Biochemist: Which surface of the target does this nanobody cover? The target is a peptidase inhibitor I78 family protein from Bdelloidea.

Target sequence: MFSLAWMANQQTSFPELVGRNTQEAALYITAQGLTPVVVRPDQPVTLDYRTDRVRIVTDPSGNHVIQAPTVG

Starting nanobody: QVQLVESGGGMVQPGGSLRLSCAASGFTFSSYTMSWVRRAPGKGPEWVSDINPGGSNAYYADSVKGRFTISRDNAKNTLYLQMNSLKPEDTALYYCVKNTLEYNTLTFSWGQGTQVTVSS

Backbone model:
Amino acid sequence: MFSLAWMANQQTSFPELVGRNTQEAALYITAQGLTPVVVRPDQPVTLDYRTDRVRIVTDPSGNHVIQAPTVG
Amino acid sequence: QVQLVESGGGMVQPGGSLRLSCAASGFTFSSYTMSWVRRAPGKGPEWVSDINPGGSNAYYADSVKGRFTISRDNAKNTLYLQMNSLKPEDTALYYCVKNTLEYNTLTFSWGQGTQVTVSS
């Protein structure tokens, strides 16, 4: 059984990426071993939870991150 | 098969200039966003710049704004990075990167890289 201590070392929220270019954010997330998924404002998303997915919510043009990407 | 071949790297003194090129083949170059990404010794990849398929919109990391210019020639399937006012901090292996967006997932195809060394 793995302790919760090892899980505390995994970054799950990325507030440092707000306002950054979308490709920049996706590269950063990929470098963490996670899967970036681009989402536009008001785009419907599934309600499932995934430990390897990070949704990047962008402006309407798809160019800039508008809220902190989070694992889920 | 996607092929990306970077060239134009080398050694330069601080304040110098270099122009990187990336020859692309194996895909419709004009249909994809292209990026430059660099990796300094002992560090992770750092996004430098990207340019949309048409070449009309370019974006830059804060650390290179005003010094670097990304461009593309879709008739020649070539991506460029003009680097001016080079600093020792710009020393890195520079990669040409194809950005593919499929099913909302961004994936990256990488070249082999070209070395830029800015010696003080």
């Amino acid at each position: 059984m793995f302790s919760l201590a090892w899980m505390a070392n995994q970054q799950t929220s990325f507030p440092e990426l707000v306002g950054r270019n979308t490709q920049e954010a996706a590269l950063y997330i990929t470098a963490q071993g996670l899967t970036p998924v681009v989402v536009r404002p008001d785009q419907p998303v599934t309600l499932d939870y995934r430990t390897d997915r990070v949704r990047i919510v962008t402006d309407p043009s798809g160019n800039h991150v508008i809220q902190a990407p989070t694992v889920g | 098969q996607v092929q990306l071949v970077e060239s134009g790297g080398g050694m330069v003194q601080p304040g110098g200039s270099l122009r990187l090129s990336c020859a692309a083949s194996g895909f419709t170059f004009s249909s994809y966003t292209m990026s430059w990404v660099r990796r300094a010794p002992g560090k992770g990849p750092e996004w430098v710049s990207d340019i949309n398929p048409g070449g009309s919109n370019a974006y830059y990391a804060d650390s290179v704004k005003g010094r670097f210019t990304i461009s593309r020639d879709n008739a020649k399937n070539t991506l460029y990075l003009q680097m001016n006012s080079l600093k020792p901090e710009d020393t890195a292996l520079y990669y040409c990167v194809k950005n593919t967006l499929e099913y909302n997932t961004l994936t990256f195809s990488w070249g082999q890289g070209t070395q830029v060394t800015v010696s003080s």

Structural biologist: It covers a helix bearing Q23, E24, A26 and L27, a strand containing V38, and the loop residues N21, N63 and H64. Numbering runs sequentially along each chain, with no antibody scheme. All the structures and binding effects here are computed, and none comes from an experiment. Each variant is compared with the reference, meaning the best design so far.

Biochemist: What does Y59->A do, in the binder's CDR2?

Structural biologist: Predicted affinity falls. Y59 rests against the target's N63 and H64 and hydrogen-bonds to N63. Alanine removes both ring and hydroxyl, and the nanobody can no longer be placed reliably on the target. The starting design remains the reference.

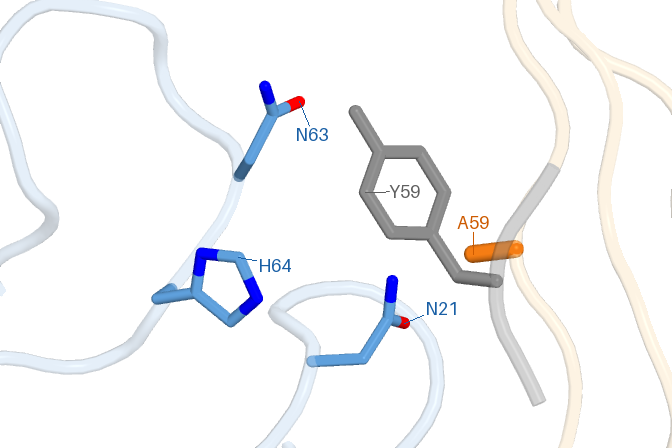
Y59->A beside target N21, N63 and H64, with the old side chain in gray, the new one in orange and target residues in blue. These views use one predicted model apiece and draw its polar contacts as dashes; the discussion ignores those that don't recur across predictions.

Biochemist: And L106->W, in CDR3?

Structural biologist: That variant is a poorer predicted binder. The binder's L106 sits between target A26 on the helix and V38 on the strand. Tryptophan gives no dependable model of the complex, so I can only infer that its large, rigid rings fit that space badly.

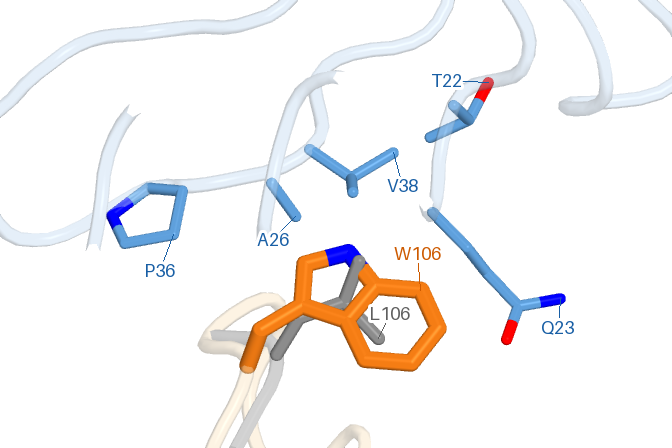
L106->W with target T22, Q23, A26, P36 and V38.

Biochemist: Back in CDR2, how does Y59->N fare?

Structural biologist: Predicted affinity rises, and this variant becomes the reference. Asparagine gives up the tyrosine's contacts with target N63 and H64 and only grazes N21. Elsewhere, the binder's L106 gains contact with target Q23, and its F108 with target T30. The benefit may come from CDR3 settling more closely against the helix, since the new side chain itself touches so little.

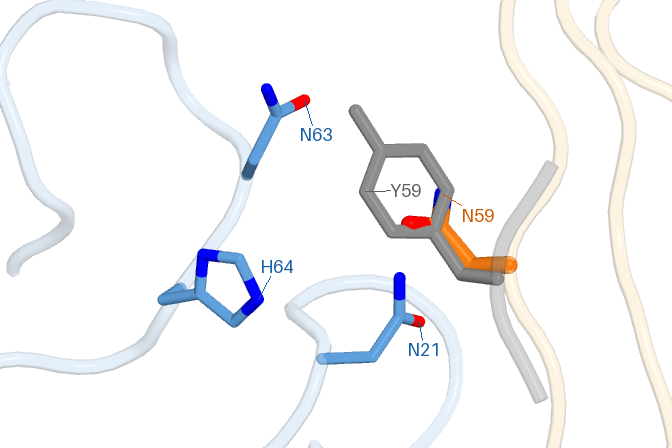
Y59->N near target N21, N63 and H64.

Biochemist: What about N59->T at the same position?

Structural biologist: Predicted affinity falls sharply. Threonine branches close to the backbone, which might disturb its neighbours, but the bound arrangement is too uncertain to tell. The asparagine's faint contact with target N21 does not explain a loss this large.

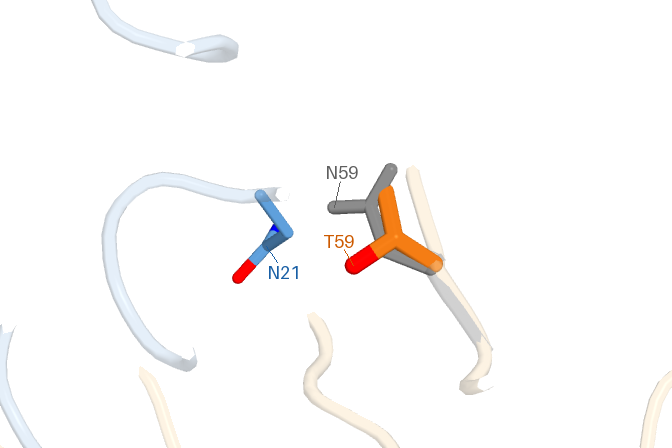
N59->T, overlaid on the reference pose, beside target N21.

Biochemist: What happens in CDR1 with T33->Q?

Structural biologist: It makes a much poorer predicted binder. The binder's T33 lies against Q23 of the target helix, and with glutamine no convincing complex emerges. A longer, more flexible side chain may be hard to accommodate where the compact threonine sits.

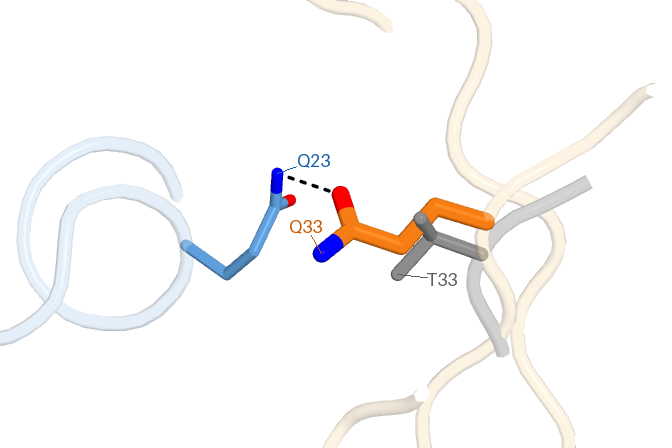
T33->Q next to target Q23.

Biochemist: How does N59->S compare with the reference?

Structural biologist: Predicted affinity drops a long way, so N59 stays. Its light touch on target N21 gives way to an uncertain placement of the whole binder. Serine is unbranched, so branching cannot be a shared explanation for this and the threonine result. Being small and polar is evidently not enough here.

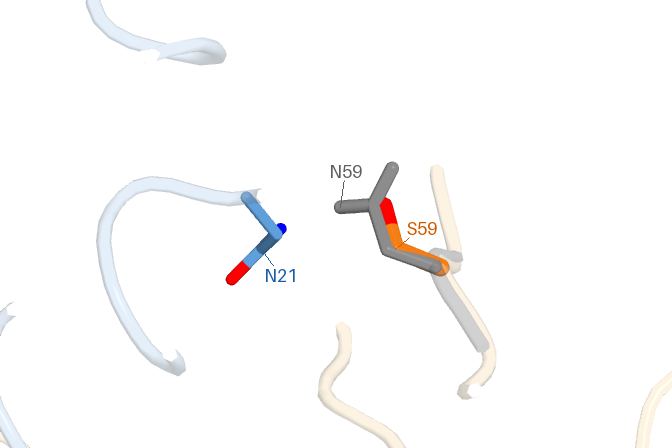
N59->S next to target N21.

Biochemist: What does T105->V do in CDR3?

Structural biologist: It gives a better predicted binder and is carried forward alongside N59. Both threonine and valine only skim T35, P36 and V37 on the target strand, and the binder's L106 loses its contact with target Q23, so the contacts do not account for the gain. Valine keeps threonine's shape with a methyl in place of the hydroxyl, which may favor the extended conformation useful beside a strand.

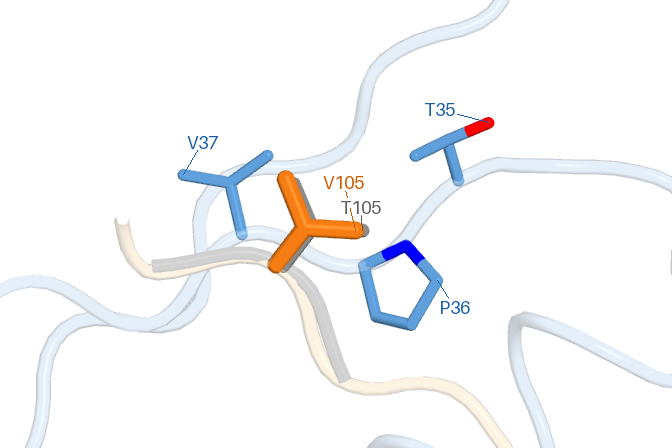
T105->V alongside target T35, P36 and V37.

Biochemist: And T33->N, in CDR1?

Structural biologist: Predicted affinity falls. Asparagine hardly reaches target Q23, where threonine fits snugly, and over in CDR3 the binder's N104 loses a hydrogen bond to target Q43. Together with the glutamine result, this suggests that threonine's short, methyl-bearing shape suits the spot better than an amide of either length.

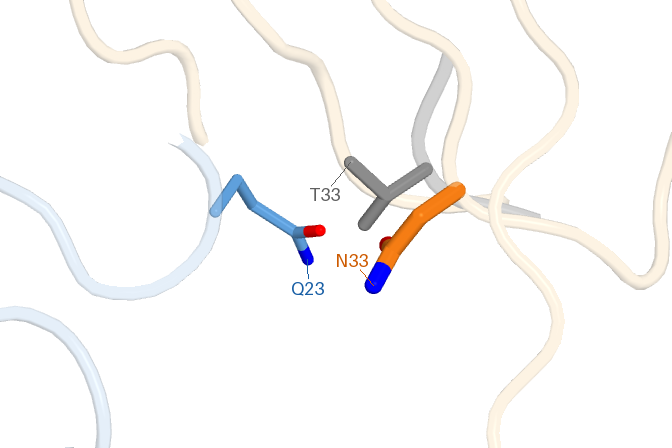
T33->N with target Q23.

Biochemist: What is the effect of F108->L, in CDR3?

Structural biologist: The variant is a far poorer predicted binder. F108 spreads over A26, L27 and T30, a largely nonpolar patch on the target helix. Leucine is hydrophobic too, yet it yields no trustworthy bound structure. Covering this patch probably takes the breadth of the phenyl ring.

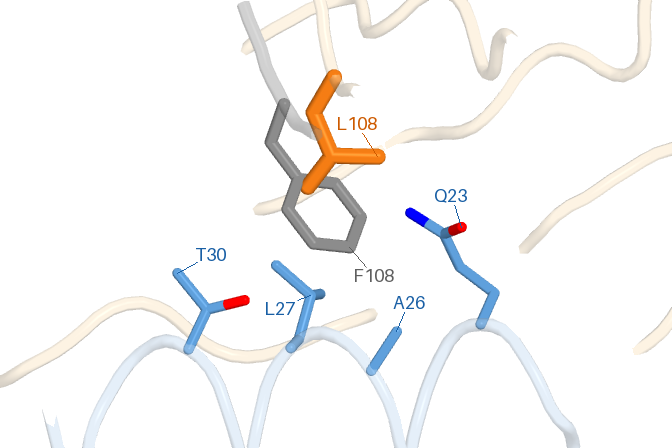
F108->L with target Q23, A26, L27 and T30.

Biochemist: How does N59->F turn out, in CDR2?

Structural biologist: Predicted affinity rises, so the reference now carries F59 and V105. Where asparagine merely brushes target N21, phenylalanine leans on N63, and the binder's L106 regains contact with target Q23. The ring may help by covering the target loop, though that cannot be the whole story, because tyrosine also covers it and ranks below asparagine. Tyrosine's hydroxyl might hold the binder in a less favorable position, but the two rings are never compared in otherwise identical designs.

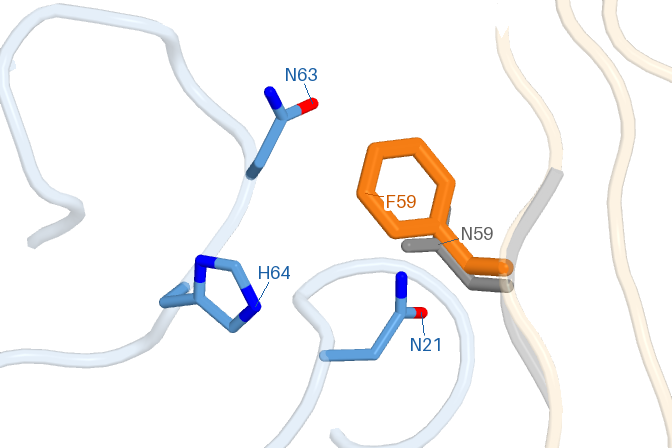
N59->F near target N21, N63 and H64.

Biochemist: What about N99->V, near the start of CDR3?

Structural biologist: Predicted affinity falls steeply. The binder's N99 hydrogen-bonds to target Q23, which a valine side chain cannot do, and the variant has no well-defined position on the target. The likely lesson is that Q23, closely surrounded by the binder, needs a polar partner for its amide.

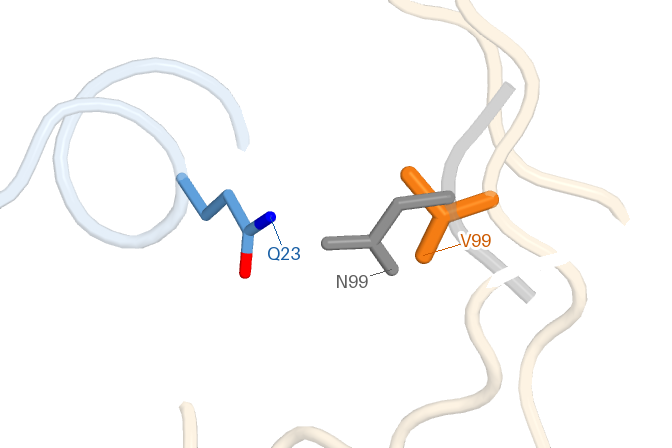
N99->V beside target Q23.

Biochemist: With F59 now in the reference, what does F108->L do?

Structural biologist: Again the result is a much poorer predicted binder. The ring's contacts with target A26, L27 and T30 give way to an unreliable model of the complex. The gain in CDR2 apparently cannot make up for losing this ring in CDR3.

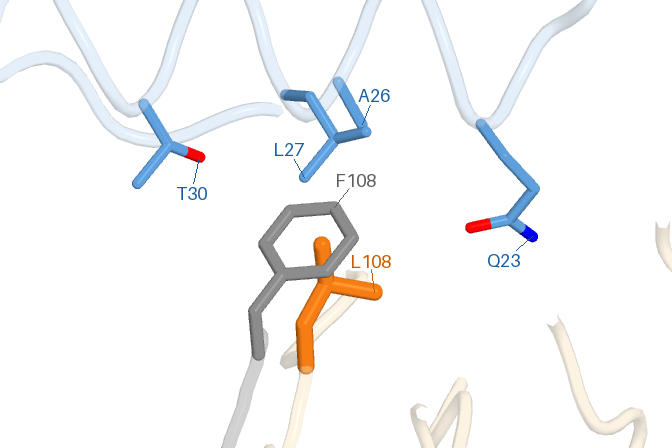
F108->L in the F59 design, with target Q23, A26, L27 and T30.

Biochemist: And L101->R, also in CDR3?

Structural biologist: There is a large fall in predicted affinity. Arginine still lies against target V38, as leucine does, but nearby hydrogen bonds disappear: binder N99 loses its bond to target Q23, and binder N104 loses its side-chain bond to the V38 backbone and its bond to Q43. A long, charged residue on this nonpolar spot seems to unsettle the loop. An edit can keep its own contact and still cost its neighbours theirs.

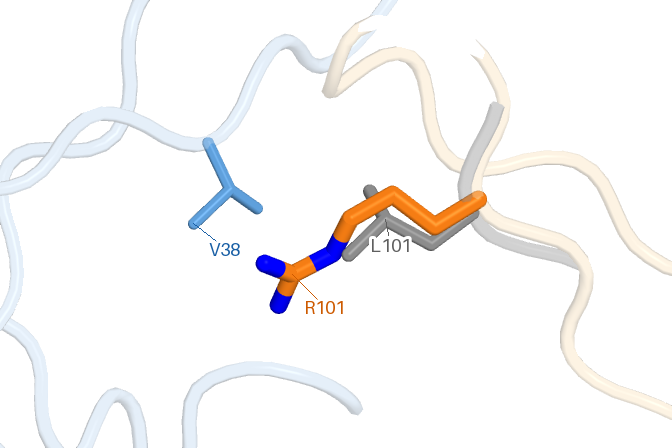
L101->R next to target V38.

Biochemist: What does F108->H give?

Structural biologist: A far poorer predicted binder. Phenylalanine covers target A26, L27 and T30, whereas with histidine the binding geometry is unresolved. Histidine is flat and aromatic, but smaller and more polar. Taken with leucine, it suggests that the patch needs both a broad ring and a hydrophobic surface.

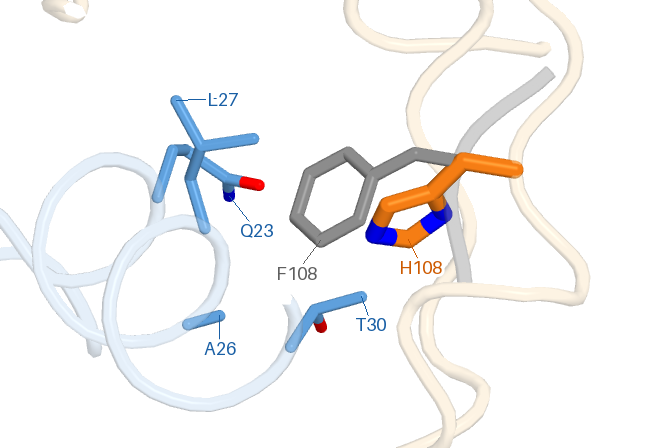
F108->H, overlaid on the reference pose, with target Q23, A26, L27 and T30.

Biochemist: How does L106->H fare in the same loop?

Structural biologist: Predicted affinity falls markedly. In the reference, L106 nestles among target Q23, A26 and V38 while its backbone hydrogen-bonds to that of P36. Histidine leaves no credible complex to inspect. Since tryptophan also does worse, this space between helix and strand appears to prefer an aliphatic side chain to a rigid ring.

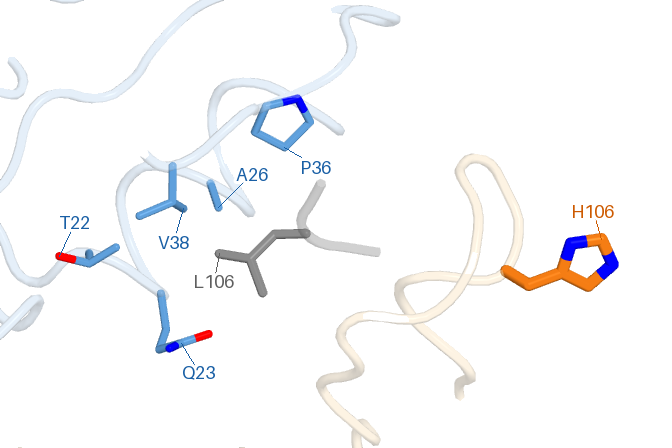
L106->H among target T22, Q23, A26, P36 and V38.

Biochemist: What about N57->T, in CDR2?

Structural biologist: Predicted affinity is essentially unchanged, and the reference keeps N57. Neither residue makes lasting contact with the target, which probably explains the tolerance. The binder's F59 picks up a contact with target H64, without a clear benefit.

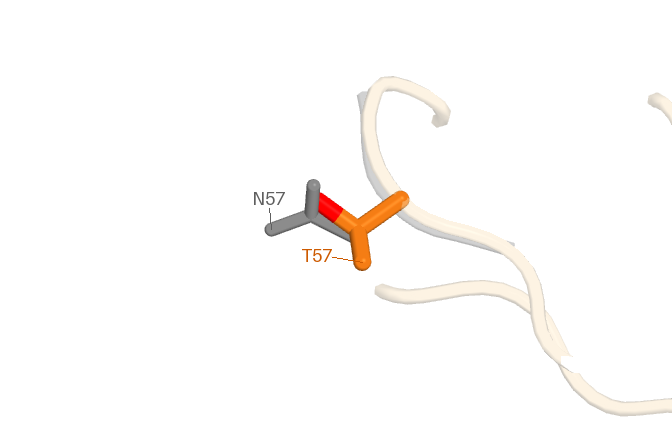
N57->T, with no target residue near enough to be drawn.

Biochemist: Which design is best overall?

Structural biologist: The one that differs from the start by Y59->F and T105->V. It is a far better predicted binder than the starting nanobody, and its interface is modelled with confidence.

Final nanobody: QVQLVESGGGMVQPGGSLRLSCAASGFTFSSYTMSWVRRAPGKGPEWVSDINPGGSNAFYADSVKGRFTISRDNAKNTLYLQMNSLKPEDTALYYCVKNTLEYNVLTFSWGQGTQVTVSS

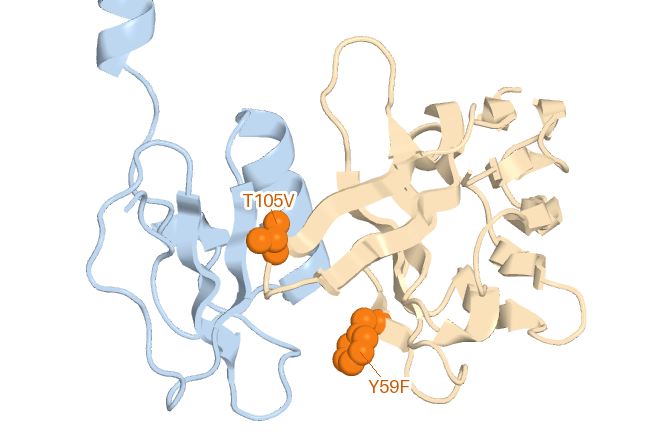
The whole final complex, with the target in pale blue, the binder in pale orange and the side chains from Y59->F and T105->V as orange spheres.

Biochemist: So what does this target want from a binder?

Structural biologist: The predictions favor nonpolar cover for its helix and strand. In CDR3, that means phenylalanine at 108 over target A26, L27 and T30, leucine at 106 between helix and strand, and leucine at 101 against target V38. The framework also contributes contacts, though no edit tests them: binder V37 and W110 meet target L27, binder P45 meets A31, and binder W47 meets N21 and E24.

They also favor keeping the polar partners. Target Q23 takes a hydrogen bond from binder N99 and lies against the compact T33, and target N21 bonds to binder D50. The backbones of binder N104 and L106 pair with the target strand at V38 and P36, and N104 also bonds to target Q43. At the edges, valine is preferred to threonine at binder position 105, and phenylalanine leads at 59, followed by asparagine, with no simple rule of size or polarity.

The predictions argue against tryptophan or histidine at binder position 106, leucine or histidine at 108, arginine at 101, valine at 99, amides at 33, and alanine, serine or threonine at 59.